# Reshaping a helical minibinder against a bacterial HEPN domain protein

The target was a bacterial HEPN domain protein, and the starting design was a 94-residue minibinder.

Target sequence: MQMHDAWLKKAHSDLLIAKKLFDLNELDLFDGAAYHTQQCAEKAFKSYLAYKKQNIEKTHNLVLLVKLCSQYDAEFESLLNISAILNPYSIKFRYPDDVMVPEKSDLKEAIDSAEVIFKFIKKKISEFNTGQGSIFRKL

Starting design: MSKIQKEVEKYEKEEKEVIKEFKELVATGDYSDEVISSLSSILDKPYSEYFEVLANKDDDDDDDDLDELLDALDDFLTAADNAIFYLRRLRRRQ

Here is the predicted structure of the unmutated complex.
């Protein structure tokens, strides 16, 4: 299994976990569900960077990751707004006074955003997984 | 103290100041669109600096000082973006 496949498999697992937690519809699980939406997006972006054979920065900042991916494909800029929606759900950004407890509609938006990011990146990797040389190899 | 280490300490301090300012704005209820927009405008320069540092980092160079600066910038940008998003959510809920 290549490195990008391992990242993408873990991203998919986070998306499924978030959906299962959402389906339980228990308020005490919403923080966990939101966390997994952010983790799905983070791992999906890192899958793309691994696919491009780049160093994977240790960041959890989805805005940074979108900007990094955009250096290789400008279509990633379309993900900036939904990545910003997910960015606060990382463990690193949670404050002790949790003013960011998501309502059900916030969690639904987060799951939909994570799925958009996951599917976008999965498609990008499959489009270039044909044995074609990287454009950057010819530079 | 090196120039890079002075910048690391600057951003470590700025991260703490952003978190402190966020807590004060929440406590006072002072999260107007104008306040939030002004906070957002201060991030363009630190984002540009992150990418400049990353671009100047030698691929073969294991420069711990540049990695520490990238980590400090990342931590600051992360705290600032998060605070701005929280303030916008709180404002929408008013």
């Amino acid at each position: 299994m290549q490195m990008h496949d391992a990242w993408l498999k873990k991203a998919h697992s986070d998306l499924l976990i978030a959906k299962k937690l959402f389906d339980l519809n228990e308020l005490d699980l919403f923080d966990g569900a939101a966390y997994h939406t952010q983790q799905c997006a983070e791992k999906a972006f890192k899958s793309y960077l691994a696919y491009k054979k780049q160093n994977i920065e240790k960041t959890h900042n989805l805005v940074l990751l979108v900007k990094l991916c955009s250096q290789y494909d400008a279509e990633f800029e379309s993900l900036l707004n939904i990545s910003a929606i997910l960015n606060p759900y990382s463990i690193k950004f949670r404050y002790p006074d949790d003013v960011m407890v998501p309502e059900k509609s916030d969690l639904k938006e987060a799951i939909d955003s994570a799925e958009v990011i996951f599917k976008f990146i999965k498609k990008k990797i499959s489009e270039f997984n044909t044995g074609q040389g990287s454009i950057f190899r010819k530079l | 103290m090196s120039k890079i280490q002075k910048e690391v300490e600057k951003y470590e301090k700025e991260e703490k100041e952003v978190i402190k300012e966020f807590k004060e704005l929440v406590a006072t209820g002072d999260y107007s669109d104008e306040v939030i927009s002004s906070l957002s405008s201060i991030l363009d320069k630190p984002y540009s600096e992150y990418f400049e540092v990353l671009a100047n980092k030698d691929d073969d160079d294991d420069d711990d000082d540049l990695d520490e600066l990238l980590d400090a910038l990342d931590d600051f940008l992360t705290a600032a973006d998060n605070a701005i998003f929280y303030l916008r959510r709180l404002r929408r809920r008013q």

All structures and binding effects described here were inferred by computation, and none was observed experimentally.

The binder met the target with three helices. From helix 1, I19 and F22 leaned on the target's loop residue Y95. Helix 2 set Y47, Y50 and F51 against a helical patch formed by the target's V63, L64, K67, L68 and Q71. Helix 3 ran from the target's T59 and N61, past P88, to the acidic E103 and D106. Each variant was compared with the baseline, the best design up to that point.

## 1. Y86L

The binder's Y86, on helix 3, rested against the target's P88, Y95, V99 and M100. With Y86L installed, the binder was predicted to be far inferior, and the starting design remained the baseline.

The variant could not be placed on the target with confidence, so its contacts could not be read. Losing the ring's broad surface may have mattered in this background, but that is a tentative explanation.

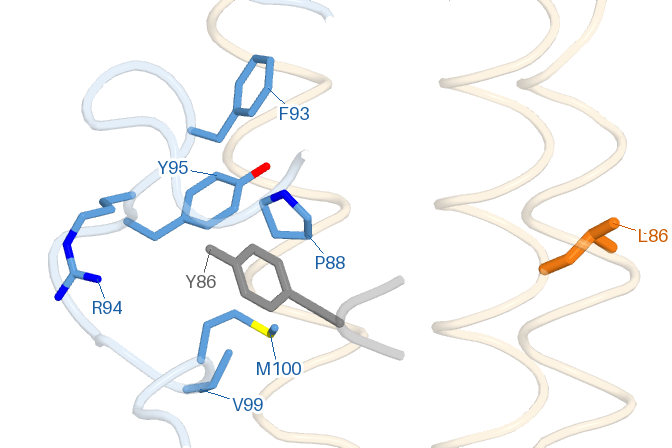
Y86L laid onto the earlier design's pose near the target's P88, Y95, V99 and M100, with the old side chain gray, the new one orange and target residues blue. Dashes in these pictures mark polar contacts in a single prediction; the text follows the consensus of the predictions, so the two can differ.

## 2. R93E

Near the end of helix 3, the binder's R93 formed salt bridges with the target's E103 and D106 and a hydrogen bond to the V101 backbone. The sequence containing R93E was predicted to bind about as tightly, and the baseline stood.

E93 found no lasting partner. Elsewhere, binder Y47 lost its packing on target V63, while binder T78, D81 and N82 gained packing on target N61, V63 and N87. Either these compensated, or the peripheral salt bridges had been worth little, as is common for exposed ion pairs.

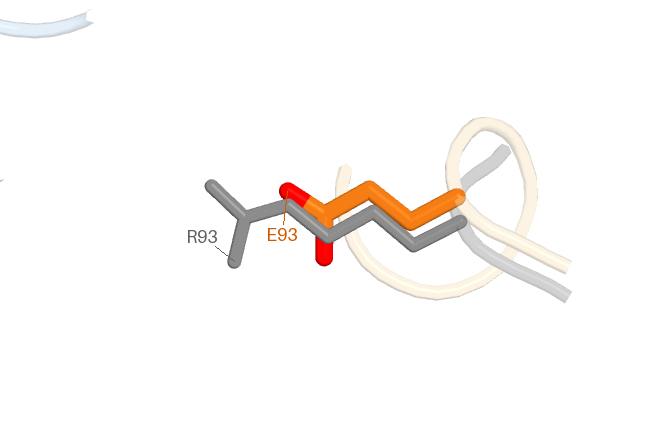
R93E with the old binder laid onto the new pose, and no target residue near enough to draw.

## 3. A79G

The binder's A79, on helix 3, only grazed the target's Y95. With glycine there, predicted binding stayed about where it was, so the mutation was not kept.

G79 made no persistent contact, although its neighbor T78 settled against the target's N61. The alanine methyl group apparently contributed little.

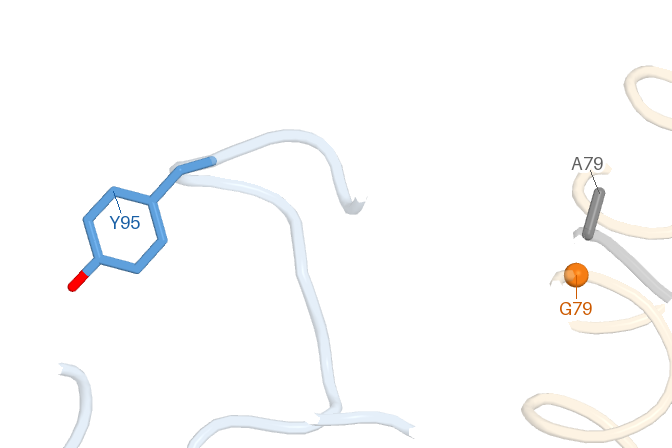
A79G beside the target's Y95.

## 4. N56K

The binder's N56, on helix 2, had no consistent contact with the target. Predicted affinity came out essentially flat for N56K, and the baseline was unchanged.

The lysine did not engage the target either, presumably leaving its added charge with nothing to act on.

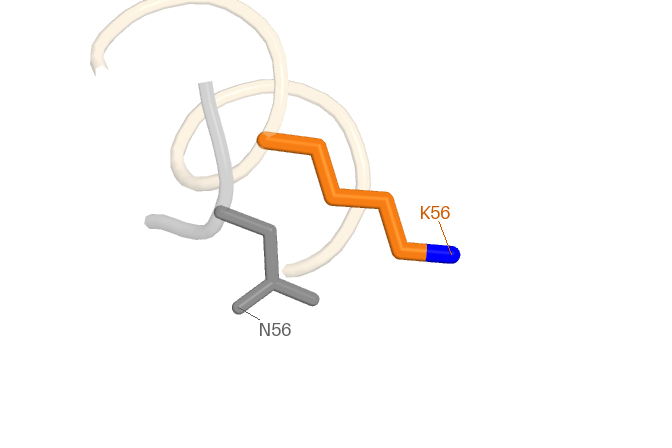
N56K, with no target residue near enough to draw.

## 5. I42R/Y86L

This variant paired a mutation at the binder's I42, a helix 2 residue with no regular target contact, with another test of Y86, which lay on the target's P88, Y95, V99 and M100. I42R/Y86L left the design a stronger predicted binder and became the baseline.

L86 packed on the target's Y95, V99 and M100, while R42 stayed out of the interface. Binder F22, T78 and D81 gained packing on target V99, N61 and V63, respectively. Since Y86L alone had fared so badly, R42 evidently changed how the leucine was tolerated, perhaps through the binder's own fold or charge. The contacts do not reveal how, and I42R was never tested by itself.

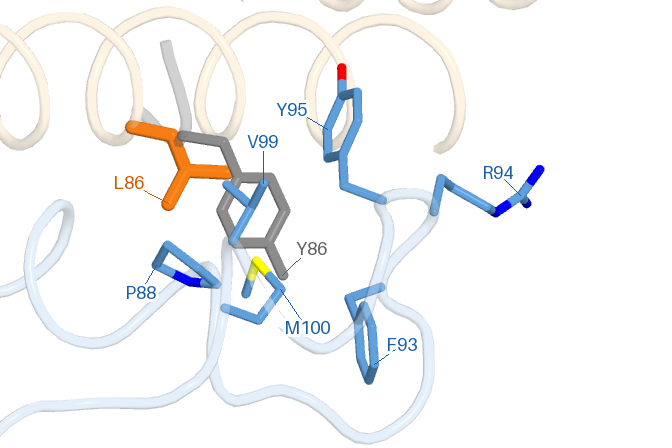
The Y86L mutation of this pair, near the target's P88, Y95, V99 and M100.

## 6. N82I

Next came N82I, in the middle of helix 3, where the binder's asparagine hydrogen-bonded to the target's N87 and touched P88. Computed binding was enhanced, and the mutation joined the baseline.

I82 packed against the target's N87, P88, F93 and Y95, and binder D81 gained a hydrogen bond to target N61. A proline and two aromatic rings make a largely nonpolar site, so burying a branched hydrocarbon there probably repaid the loss of the asparagine's hydrogen bond.

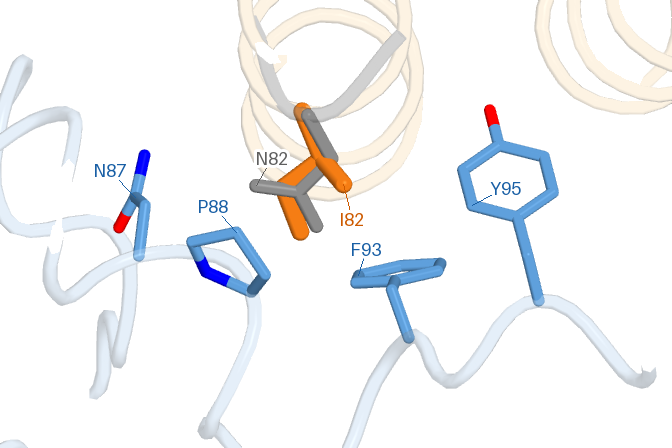
N82I among the target's N87, P88, F93 and Y95.

## 7. D75A

The binder's D75, on helix 3, formed a salt bridge with K92 in a target loop. With D75A installed, the binder was predicted to be roughly equivalent, and the baseline kept its aspartate.

A75 had no stable contact, and binder F51 slipped off target L64. As with R93, a salt bridge seemed dispensable, perhaps because water served the charges nearly as well.

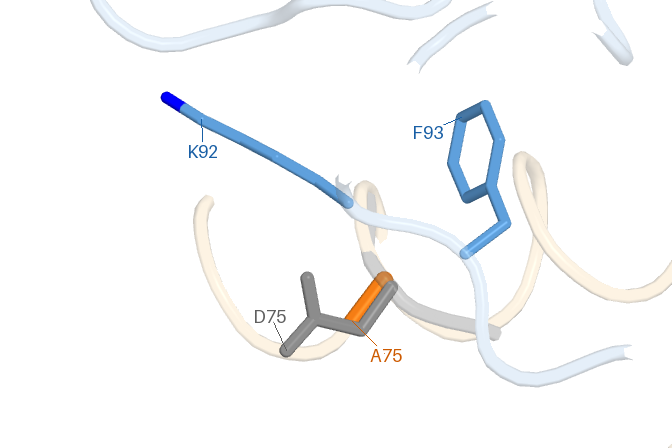
D75A near the target's K92 and F93.

## 8. F51D

The binder's F51, on helix 2, lay across the target's L64, K67, L68 and Q71. The sequence containing F51D was predicted to bind far more loosely and was set aside.

D51 merely brushed the target's Q71. Binder Y47 and D74 picked up packing on target V63 and L64, but binder D81 lost its hydrogen bond to target N61, and binder F85 left target A84. A short carboxylate is a poor cover for two leucines, and the loss of nonpolar burial was the likely cost.

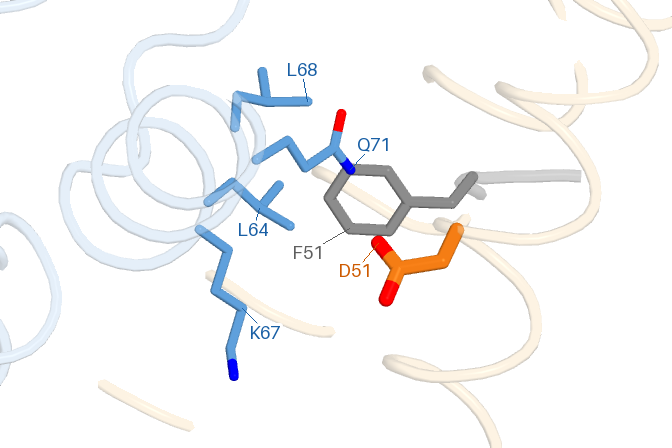
F51D facing the target's L64, K67, L68 and Q71.

## 9. D74S

The binder's D74, on helix 3, both hydrogen-bonded to and packed against the target's loop residue T59. For D74S, predicted binding got worse, and the baseline held.

Serine preserved the hydrogen bond but not the packing. This suggested that the aspartate's particular shape or charge mattered beyond simply offering a polar partner.

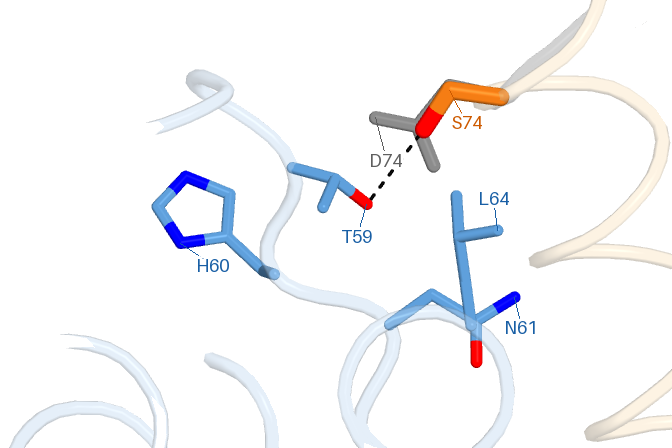
D74S near the target's T59, H60, N61 and L64.

## 10. A79L

In the current baseline, the binder's A79 packed on the target's F93 and made a backbone hydrogen bond to Y95. Predicted affinity went down with A79L, which was not carried forward.

L79 kept that hydrogen bond but packed on the target's Y95 instead of F93, and binder E15 gained a salt bridge to target R94. Glycine had been tolerated earlier, so the trouble may have been fitting a bulky, branched side chain against this loop.

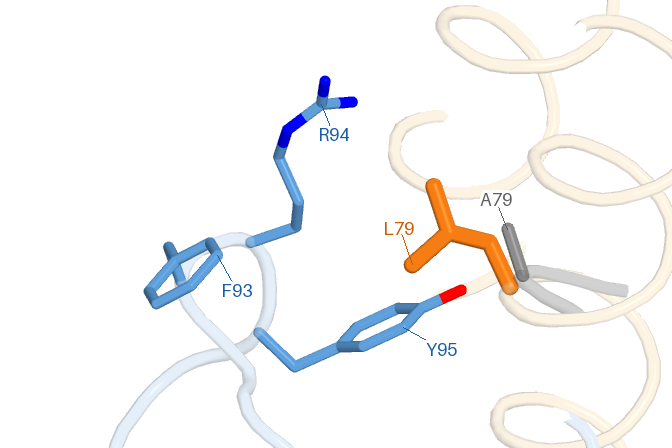
A79L beside the target's F93, R94 and Y95.

## 11. L86A/R93M

Both mutations lay on helix 3. The binder's L86 was by now only lightly touching the target's P88, Y95 and M100, while R93 formed a salt bridge with target D106. L86A/R93M left the design a much weaker predicted binder, and neither mutation was kept.

A86 just reached the target's M100, M93 had no settled contact, and binder D81 lost its hydrogen bond to target N61. The earlier tolerance of R93E casts suspicion on the shrunken side chain at 86, but that was a different substitution in a different background, so the blame cannot be assigned.

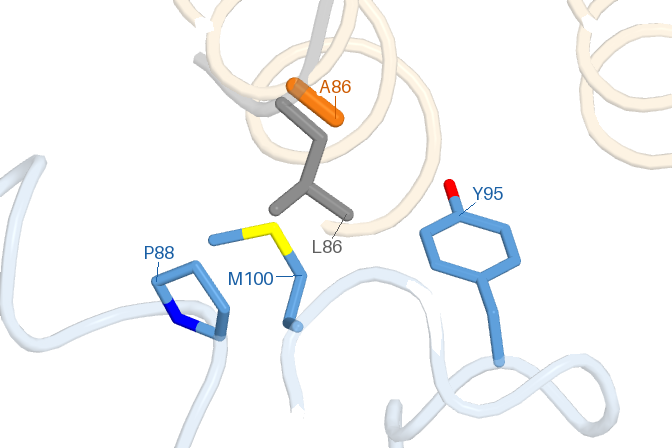
The L86A mutation of this pair, near the target's P88, Y95 and M100.

## 12. D74E

D74E lengthened the binder's aspartate, which sat against the target's T59 and hydrogen-bonded to it, by one methylene. Computed binding was greatly diminished, and the baseline retained D74.

E74 kept both interactions, and added packing on the target's L64 and a hydrogen bond to the H60 backbone. Those contacts do not explain the decline. With serine also unfavorable, the site probably needed the aspartate's precise reach, and the longer side chain may have been strained or costly to bury.

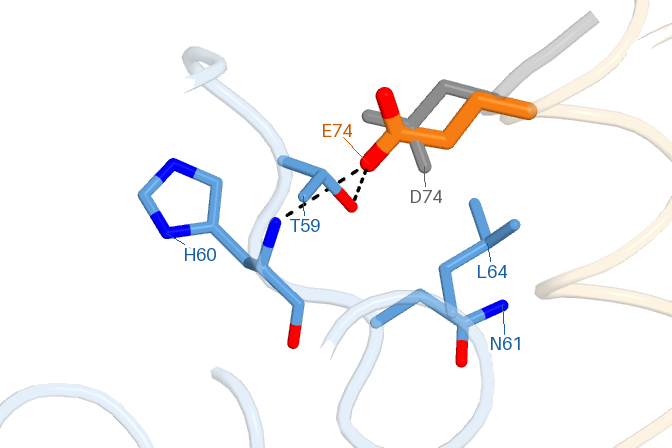
D74E near the target's T59, H60, N61 and L64.

## 13. Y47R/F51Y

On the binder's helix 2, Y47 packed against the target's L64 and K67, and F51 against L64, K67, L68 and Q71. With Y47R/F51Y installed, the binder was predicted to be inferior, and the baseline stood.

R47 only skimmed the target's V63 and L64. Y51 packed on L64, K67 and L68 and hydrogen-bonded to the L64 backbone, while binder L54 and L77 gained packing on target L68 and L64. Both mutations added polarity over a greasy patch, which may have been the cost, but their effects could not be separated.

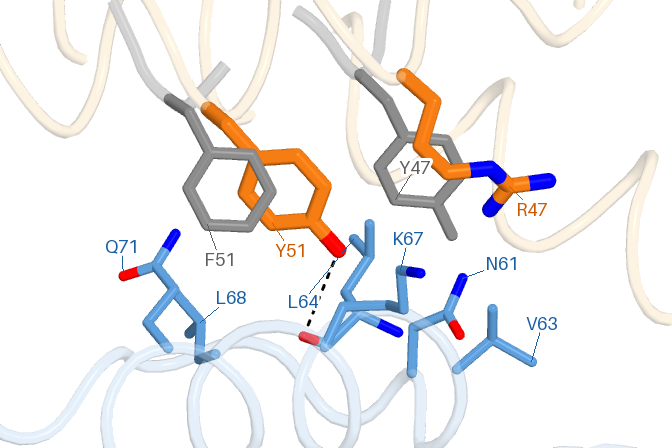
Y47R and F51Y against the target's N61, V63, L64, K67, L68 and Q71.

## 14. A79Q

This variant returned to the binder's A79, with its packing on the target's F93 and backbone hydrogen bond to Y95. The sequence containing A79Q was predicted to bind with much the same tightness, so alanine stayed.

Q79 retained only the backbone hydrogen bond, and binder I19 gained packing on target R94. Length alone was therefore unlikely to have been leucine's problem. A flexible, polar glutamine can perhaps turn toward solvent where leucine would crowd the loop.

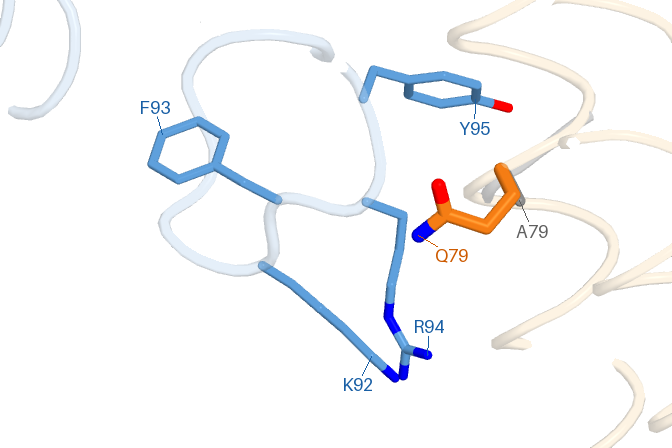
A79Q near the target's K92, F93, R94 and Y95.

## 15. F85A

The binder's F85, on helix 3, packed against the target's A84, I85 and P88. With F85A, predicted binding got better, and this variant became the baseline.

A85 touched only the target's P88. Binder R92 gained a salt bridge to target E109, while binder F51 lost its packing on target L64. The ring may have kept helix 3 from seating comfortably against the opposing helix, though the contacts alone do not establish that.

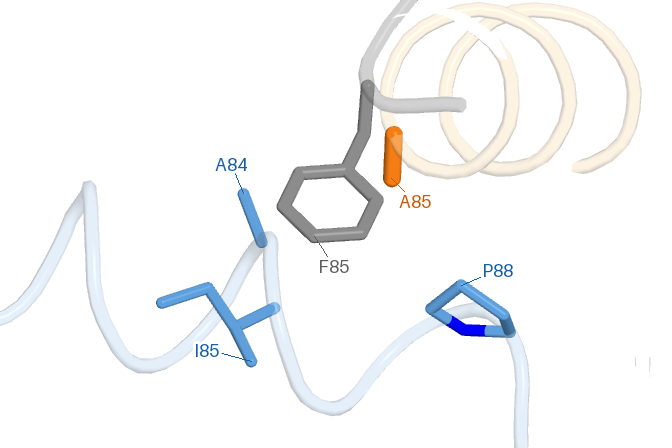
F85A opposite the target's A84, I85 and P88.

## 16. F22W

The binder's F22, on helix 1, rested on the target's Y95 and V99. Predicted affinity fell sharply with F22W, and the baseline was retained.

The binder shifted on the target, leaving W22 without a steady contact. Binder I19 came away from target Y95, and binder Y47 from target N61 and L64. Instead, binder Y11 and E14 met target L64 and K67, and binder E7 approached the like-charged target E57. The larger indole probably could not be accommodated in the original arrangement.

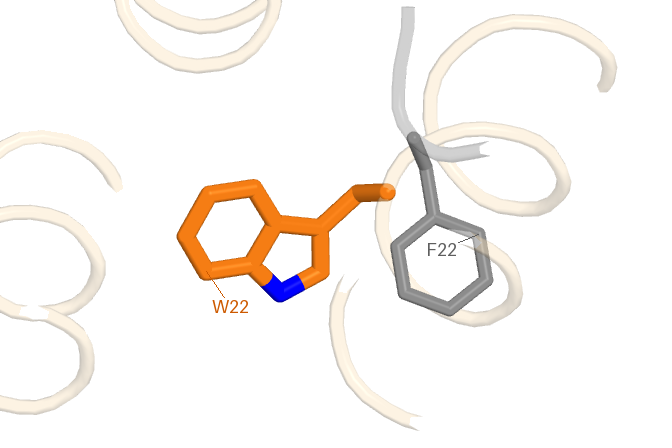
F22W with the old binder laid onto the new pose, and no target residue near enough to draw.

## The resulting design

The best design carried I42R/N82I/F85A/Y86L. It was predicted to bind far better than the start, with a confidently modelled interface.

Final sequence: MSKIQKEVEKYEKEEKEVIKEFKELVATGDYSDEVISSLSSRLDKPYSEYFEVLANKDDDDDDDDLDELLDALDDFLTAADIAIALLRRLRRRQ

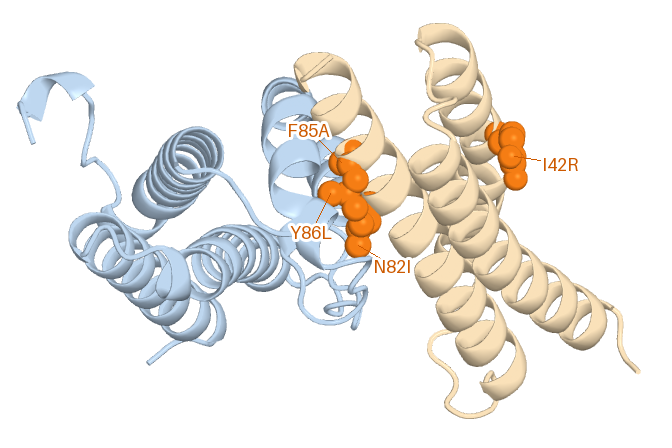
The whole final complex, with the target pale blue, the binder pale orange and the side chains that differ from the start as orange spheres.

## What this target wants from a binder

The predictions favored well-fitted nonpolar side chains on two target surfaces. Over the target's P88, F93, Y95, V99 and M100, they preferred isoleucine to asparagine at binder position 82, alanine to phenylalanine at 85, and phenylalanine to tryptophan at 22. Leucine at 86 was favored only in the company of R42, and cutting it to alanine alongside R93M was strongly disfavored. Over the target's V63, L64, K67 and L68, the predictions supported keeping the binder's Y47 and F51 and avoiding charged replacements.

At the target's T59, they favored aspartate at binder position 74 over both a shorter and a longer side chain. Binder position 79 tolerated glycine, alanine or glutamine, but leucine was best avoided. The salt bridges from the binder's D75 and R93 each appeared expendable. Overall, the predictions rewarded a good fit, and extra bulk or extra contacts were no guarantee of one.